The target was a DUF4254 domain-containing protein from Nocardia.

Target sequence: MTRQHLGPGTSHLPSATELLTAIGGRGAHGPVCCLAFALSQSYRDAGPAAERLRSRRRALIAEINTWSSLYLPAPTTGSRVYERTLGELIDGIAARAARAFHLLMYDDPAGVPMHTAWTRLAELSIAYGDLVRDIDSGRCCLPRVERRPFAGVGSSPTERQVL

Starting minibinder sequence: PKNDEEKLKVIKEFFKHTKEGLLEKLEKLKLSGDGGDDDNEPLIEELERLLERIEEFFESWEERLEE

Predicted complex (target, then binder):
């Protein structure tokens, strides 16, 4: 199995803006943004399937972590290992975005819960952007995650994306 | 905190794209009112309310920065 065919968004972390745009439903390009959108949808789907949604989120987190293990460059000497996996970080952002949007729909716009939720989302988004810069410069790397192919034998249309 | 302006910038960027999409959806729903379809009216009202809440939120945010 060759490992050669990478789409333009496949080997590149999305910017904080691209990630938030995807989570907000305005368009997801590339595998990380598509997975982030799927995570955000799992938080917006309230209802009696709570365990299935939690299991789905765990699978999405694992797939993000597999992507990071496959496509991010090896750390340079002296890189600091970030304390969270990429999947954990993006999951936190998706959860906070879902809560922030939920409050925007019906809670007091001037209330403390609203401002707290949006402040938290902004803080995580800034931290994500800083992490991307630190990874790009070689100052930081993500924790390694054991890779495990989950897809069964059959078609996986998202397996390799072209430019 | 010293990064409050940066946080507001992030939030504004997020909503820039969201507001554009909501306004486009509103325009399409209002223009496609053919057939006297009441199904569009509740959605239009919900989207207009969301836009108003976004504006109220930013006004409140800017007042908090003053403190």
């Amino acid at each position: 199995m060759t490992r050669q065919h990478l789409g333009p968004g496949t080997s590149h972390l999305p910017s904080a803006t691209e990630l938030l745009t995807a989570i907000g439903g305005r368009g997801a390009h590339g595998p990380v943004c598509c997975l982030a959108f799927a995570l955000s949808q799992s938080y917006r789907d309230a209802g009696p399937a709570a365990e299935r949604l939690r299991s789905r989120r765990r699978a999405l987190i694992a797939e993000i972590n597999t992507w990071s293990s496959l496509y991010l460059p090896a750390p340079t000497t002296g890189s600091r290992v970030y304390e969270r996996t990429l999947g954990e970080l993006i999951d936190g952002i998706a959860a906070r975005a879902a809560r922030a949007f939920h409050l925007l729909m019906y809670d007091d716009p001037a209330g403390v819960p609203m401002h707290t939720a949006w402040t938290r989302l902004a803080e995580l988004s800034i931290a994500y952007g800083d992490l991307v810069r630190d990874i790009d410069s070689g100052r930081c790397c993500l924790p390694r995650v054991e890779r495990r192919p989950f897809a069964g034998v059959g078609s996986s249309p998202t397996e390799r994306q072209v430019l | 905190p010293k990064n409050d302006e940066e946080k507001l910038k992030v939030i504004k960027e997020f909503f820039k794209h969201t507001k554009e999409g909501l306004l486009e959806k509103l325009e399409k729903l209002k223009l496609s009112g053919d057939g006297g379809d009441d199904d569009n009216e509740p959605l239009i009202e919900e989207l207009e309310r969301l836009l108003e809440r976004i504006e109220e939120f930013f006004e409140s945010w800017e007042e908090r920065l003053e403190e």

All structures and outcomes below are computed predictions, and none was measured experimentally.

## Step 1: positions 21 and 56

The binder first received Gly21Asn in helix 1 and Glu56Ile in helix 2. The glycine had grazed target Arg26, and the glutamate had rested on target Pro109. The substitutions were predicted to enhance affinity, and the variant became the working design. Asn21 found no steady partner, while Ile56 stayed on Pro109. A nonpolar side chain may have suited the proline ring better, although neither change was tested alone.

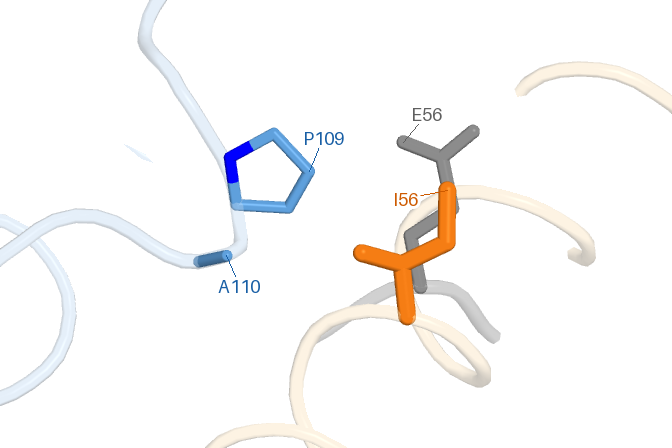
Glu56Ile beside target Pro109 and Ala110, with the old side chain gray, the new one orange and target residues blue. These views use one predicted model apiece and draw its polar contacts as dashes; only those that persist from model to model count as bonds in the text.

## Step 2: positions 6, 11, 50 and 61

Glu6Asp, Ile11Thr, Leu50Phe and Trp61Phe were introduced together. On the target, the original residues had respectively touched Ile126; Trp118 and Ala122; Leu104 and Met105; and His115, Trp118 and Thr119. Relative to the working design, the set seemed to disfavor predicted complex formation and was dropped. No reliable binding arrangement emerged, so the loss could not be traced to one change.

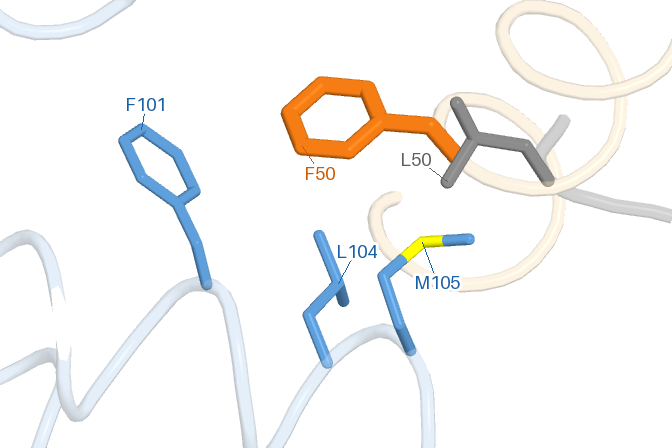
Leu50Phe with target Phe101, Leu104 and Met105.

## Step 3: position 53

Arg53Val replaced a helix 2 arginine that had hydrogen-bonded to the backbone of target Leu104 and Asp107 and lain against Pro109. The change greatly weakened the predicted interaction and was rejected. The binder could no longer be placed with confidence, plausibly because a valine side chain cannot donate hydrogen bonds to backbone carbonyls.

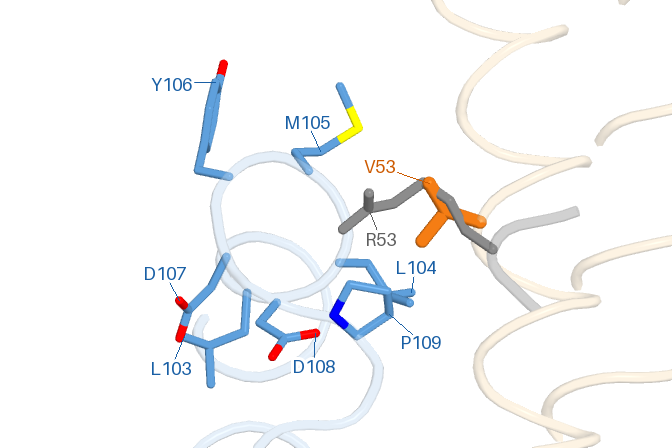
Arg53Val with the target segment from Leu103 to Pro109.

## Step 4: positions 7 and 15

Lys7Ile and Phe15Ile both altered helix 1. The lysine had touched target Thr119 and Ala122 and formed a salt bridge with Glu123; the phenylalanine had contacted target Leu104 and Trp118. On this prediction, the pair would make binding about the same, and it was not retained. Ile7 kept Thr119 and Ala122, and Ile15 kept Trp118. The salt bridge thus appeared dispensable, unless small gains elsewhere masked its loss.

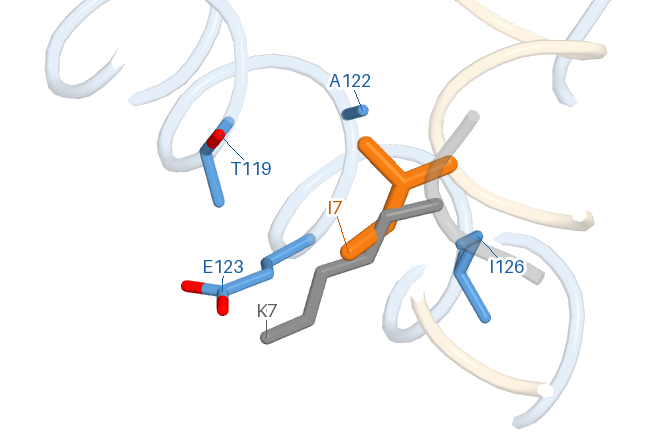
Lys7Ile with target Thr119, Ala122, Glu123 and Ile126.

## Step 5: positions 18 and 57

Thr18Lys was combined with Phe57Ser. The threonine, in helix 1, had touched target Arg26, while the phenylalanine, in helix 2, had packed against target Pro109, Met114 and Trp118. The substitutions enhanced predicted affinity and were carried forward. Lys18 reached target Phe101 and Gly24, hydrogen-bonding to the latter's backbone. Ser57 hydrogen-bonded to Trp118 and the Pro109 backbone. These polar contacts may have compensated for the lost ring, but the individual contributions remained unresolved.

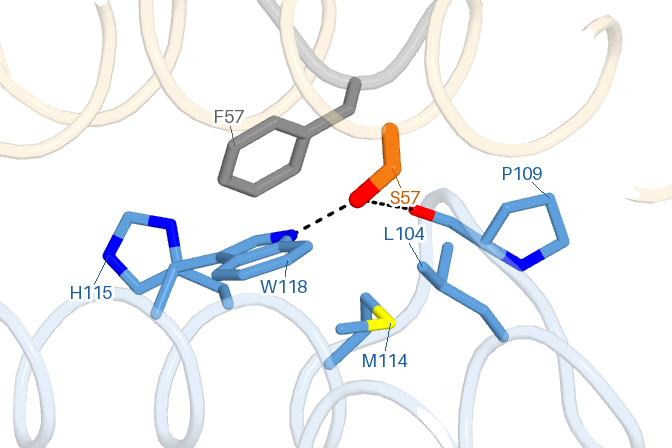
Phe57Ser with target Pro109, Met114 and Trp118.

## Step 6: positions 6, 60, 64 and 65

This step combined Glu6Tyr, Ser60Asp, Arg64Leu and Leu65His. Glu6 had lain on target Ile126, near the like charge of Asp130. Toward the end of helix 2, Ser60 had touched target Ala110, while Arg64 and, marginally, Leu65 had met target His115. The combination seemed to disfavor modelled complex formation strongly and was discarded. It yielded no trustworthy arrangement from which to identify a cause.

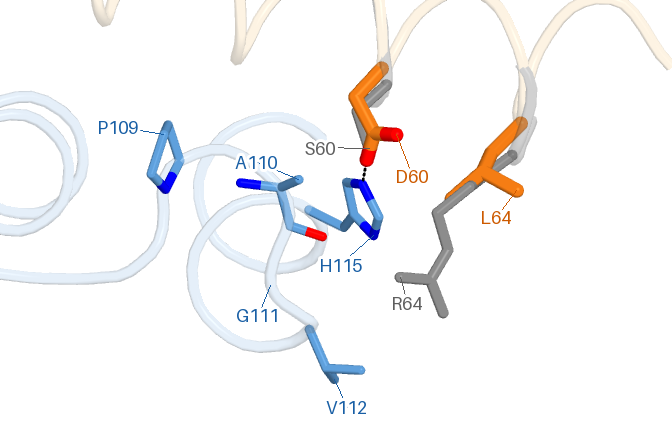
Ser60Asp and Arg64Leu with target Pro109, Ala110 and His115.

## Step 7: positions 13, 53, 64 and 65

The next changes were Glu13Lys, Arg53Lys, Arg64Lys and Leu65Phe. Glu13 had brushed target Thr17, Arg53 had bonded to the backbone of target Leu104 and Asp107, and Arg64 and Leu65 had met target His115, the leucine only lightly. The set left the predicted interaction essentially alone and was not adopted. Lys13 still grazed Thr17, Lys64 stayed on His115, and Phe65 had no steady partner. Lys53 bonded to the backbone of target Leu104 and Met105, suggesting that another donor could replace arginine.

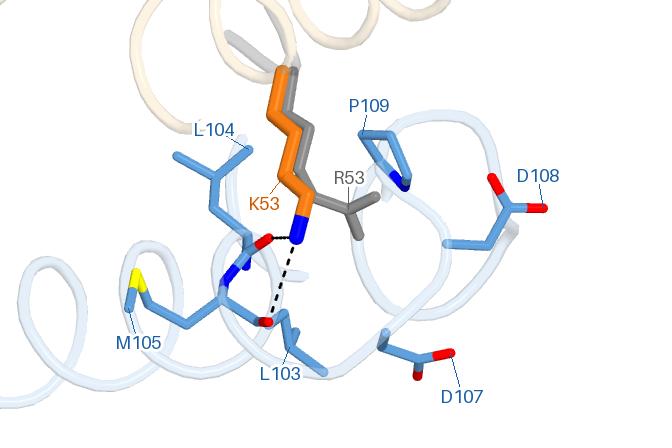
Arg53Lys with target Leu104, Met105, Asp107 and Pro109.

## Step 8: position 61

Trp61Tyr exchanged a helix 2 ring that had packed against target His115, Trp118 and Thr119 and hydrogen-bonded to the threonine. On this prediction, the change would make binding stronger, and it joined the working design. Tyrosine kept the packing without that hydrogen bond, while binder Arg64 gained a bond to the backbone of target Ala110 and Leu65 settled against His115. The smaller ring perhaps let the helix end sit closer.

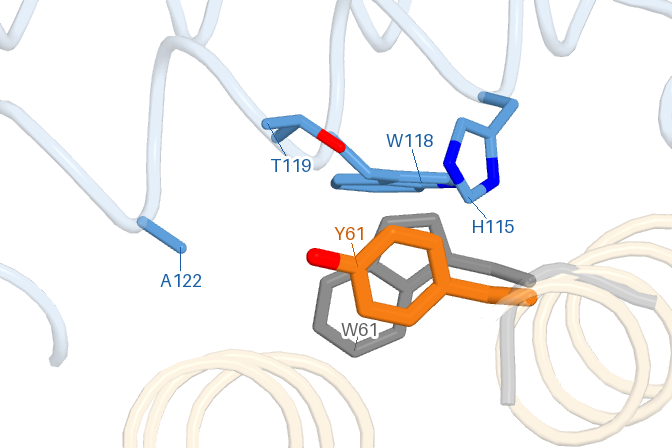
Trp61Tyr with target His115, Trp118, Thr119 and Ala122.

## Step 9: position 7

Lys7Met removed the charge that had paired with target Glu123, from a side chain also touching Thr119 and Ala122. The substitution was neutral with respect to predicted affinity, and lysine stayed. Methionine retained the latter two partners and reached target Ile126, so nonpolar packing may have offset the missing salt bridge.

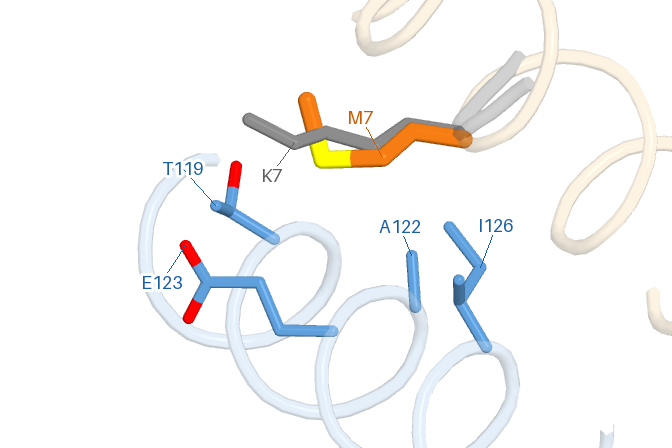
Lys7Met with target Thr119, Ala122, Glu123 and Ile126.

## Step 10: position 53

Arg53Asn shortened the side chain that had bonded to the backbone of target Leu104 and Asp107. Relative to the working design, it seemed to leave computed complex formation unaffected and was not kept. Asn53 preserved the Leu104 hydrogen bond and contact with target Pro109. Taken with valine and lysine, this suggested that donating a hydrogen bond mattered more than length or charge.

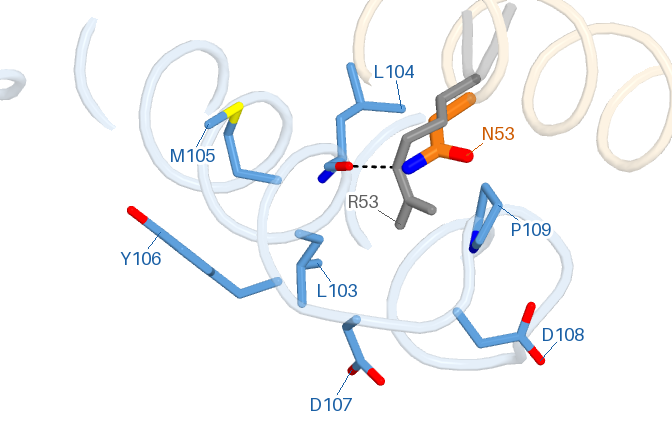
Arg53Asn with the target segment from Leu103 to Pro109.

## Step 11: position 17

His17Ile altered a helix 1 residue that had rested on target Thr21 and Arg26. The change strengthened the predicted interaction and was carried forward. Isoleucine kept both partners and added target Leu20 and Gly24, while binder Phe14 gained target Ala97. A branched hydrocarbon probably fitted this largely nonpolar helical face better than a polar ring.

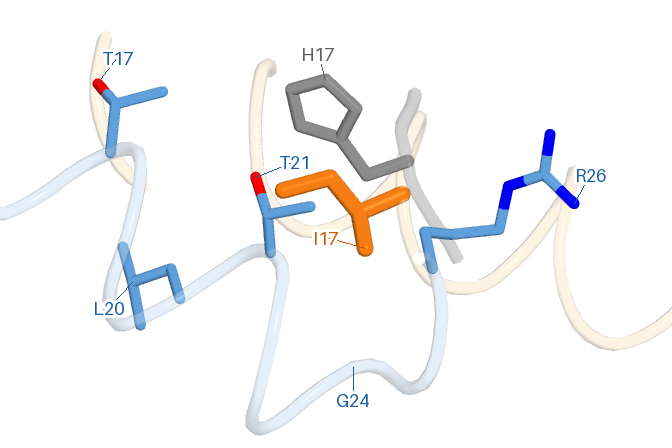
His17Ile with target Leu20, Thr21, Gly24 and Arg26.

## Step 12: position 10

Val10Glu placed a carboxylate where helix 1 had packed against target Ala122 and Ile126. On this prediction, the change would make binding much weaker, and valine was retained. The binder shifted, Glu10 had no steady partner, and binder Ile11 and Phe14 lost target Leu121 and Gly24, respectively. The cost of burying a charge against a nonpolar patch was the likely cause.

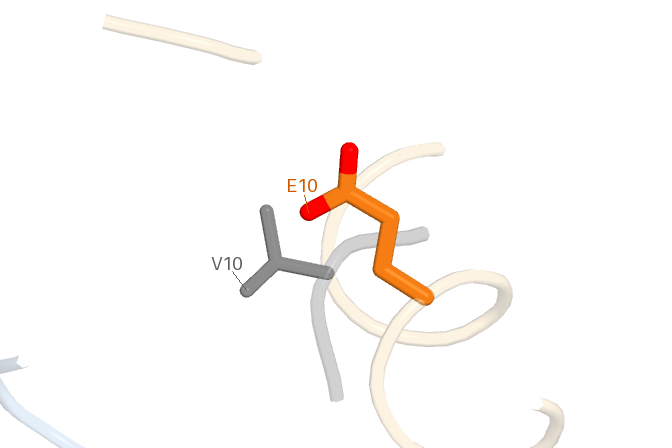
Val10Glu, with the old binder laid onto the new pose and no target residue near enough to draw.

## Step 13: position 10

Val10Lys introduced the opposite charge at the same site on target Ala122 and Ile126. The substitution reduced predicted affinity, though less severely, and was also rejected. Lysine kept both contacts and reached target Ser125. Its hydrocarbon stem presumably mimicked valine in part, but neither charge suited the site.

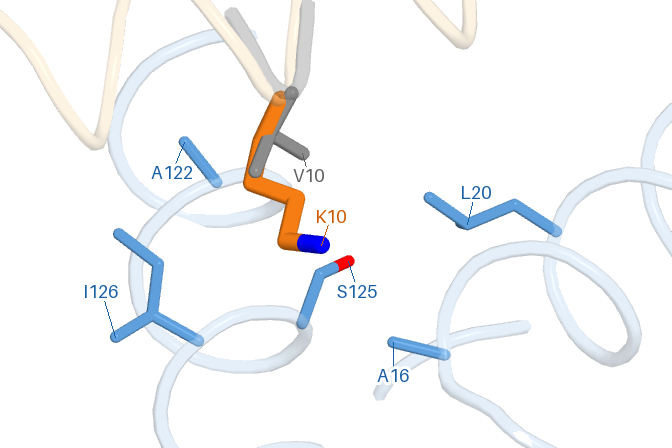
Val10Lys with target Ala122, Ser125 and Ile126.

## Step 14: position 60

Ser60Asp, now made alone, replaced a helix 2 serine that had hydrogen-bonded to the backbone of target Ala110. It seemed to leave predicted complex formation unaffected and was not adopted. Aspartate still touched Ala110 without the bond, which therefore appeared expendable. This pointed to the other changes, or their combination, in step 6, although the working design had since altered.

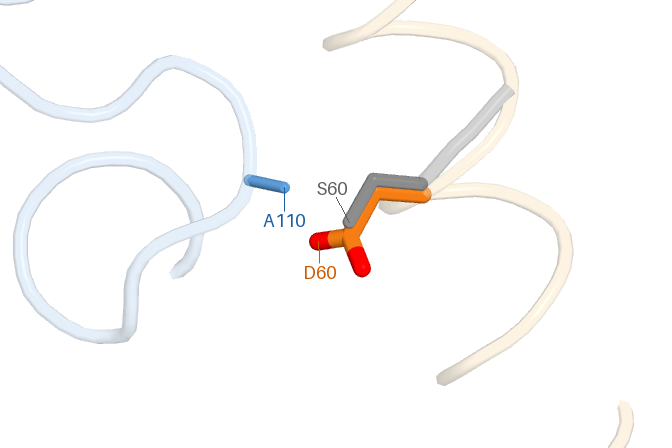
Ser60Asp with target Ala110.

## Step 15: position 7

Lys7Met was repeated in the design containing Ile17, where the lysine had touched target Ala122 and paired with Glu123. It again left the modelled interaction much as it was, and lysine remained. Methionine lay on target Ala122 and Ile126, consistent with an even exchange of ion pairing for packing.

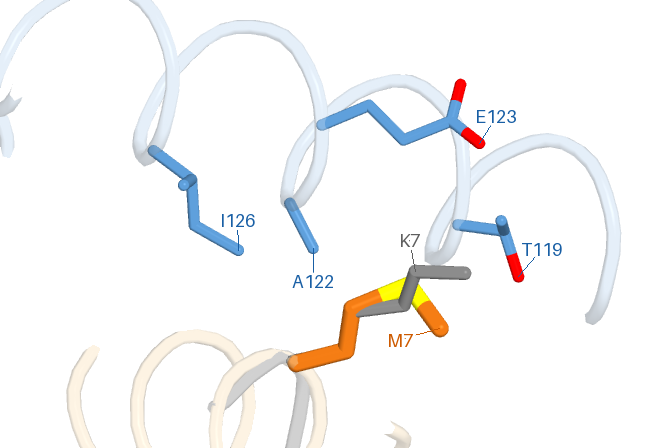
Lys7Met with target Ala122, Glu123 and Ile126.

## Step 16: position 18

Lys18Glu reversed the charge of a helix 1 residue that had lain against target Phe101. On this prediction, the change would make binding weaker, and it was dropped. Glutamate only skimmed target Gly24, Arg44 and Phe101, and binder Phe14 lost Gly24. Lysine's longer, positively charged side chain probably suited the aromatic ring better.

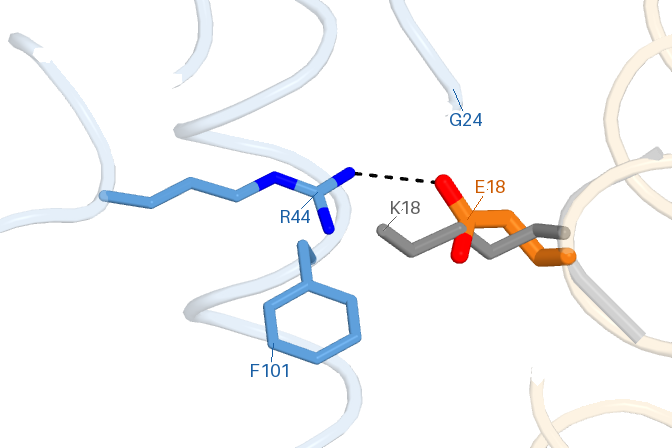
Lys18Glu with target Gly24, Arg44 and Phe101.

## Step 17: positions 11, 13, 14 and 20

Helix 1 received Ile11Val, Glu13Leu, Phe14Tyr and Glu20Gln. On the target, the isoleucine had touched Trp118, Leu121 and Ala122, and Glu13 had grazed Thr17. The phenylalanine had sat among target Leu20, Gly24, Ala97, Trp118 and Leu121, while binder Glu20 had formed a salt bridge with target Arg26. The substitutions enhanced predicted affinity and were kept. Tyr14 added target Ile23, Leu13 packed on Thr17, Val11 retained only Trp118, and Gln20 touched Arg26 without the salt bridge. Fuller packing at positions 13 and 14 may have outweighed the losses, though no change was isolated.

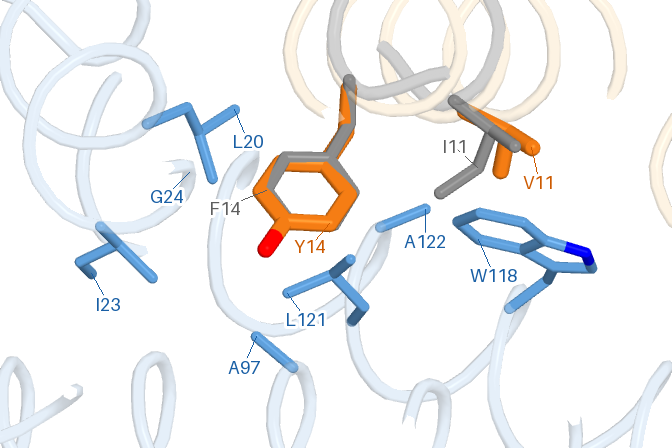
Phe14Tyr and Ile11Val with target Leu20, Ile23, Ala97, Trp118 and Leu121.

## The final design and the target's preferences

The design from step 17 was the best overall. It combined the changes from steps 1, 5, 8, 11 and 17, and was predicted to bind far better than the starting binder, with a confidently modelled interface.

Final sequence: PKNDEEKLKVVKLYFKIKKQNLLEKLEKLKLSGDGGDDDNEPLIEELERLLERIEISFESYEERLEE

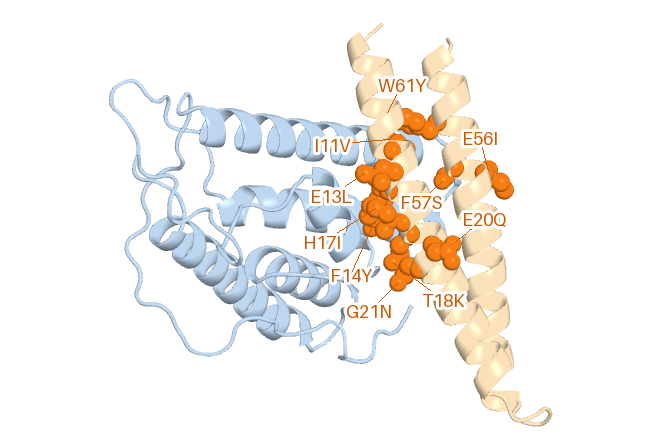
The final complex, with the target pale blue, the binder pale orange and side chains differing from the start as orange spheres.

On binder helix 1, the predictions favored a small nonpolar residue at position 10 against target Ala122 and Ile126, isoleucine at 17 against target Leu20 and Gly24, and lysine over glutamate at 18 beside target Phe101. An aromatic ring at 14 occupied the site bordered by target Leu20, Trp118 and Leu121 throughout.

On helix 2, they favored a hydrogen-bond donor at 53 for the target backbone around Leu104, and tyrosine over tryptophan at 61 against target His115 and Trp118. Ile56 and Ser57 beside target Pro109 were supported only in combination with other changes. Positions 7 and 60 tolerated the loss of their polar bonds. The changes the predictions most clearly disfavored were either charge at position 10, glutamate at 18, and a side chain unable to hydrogen-bond, such as valine, at 53.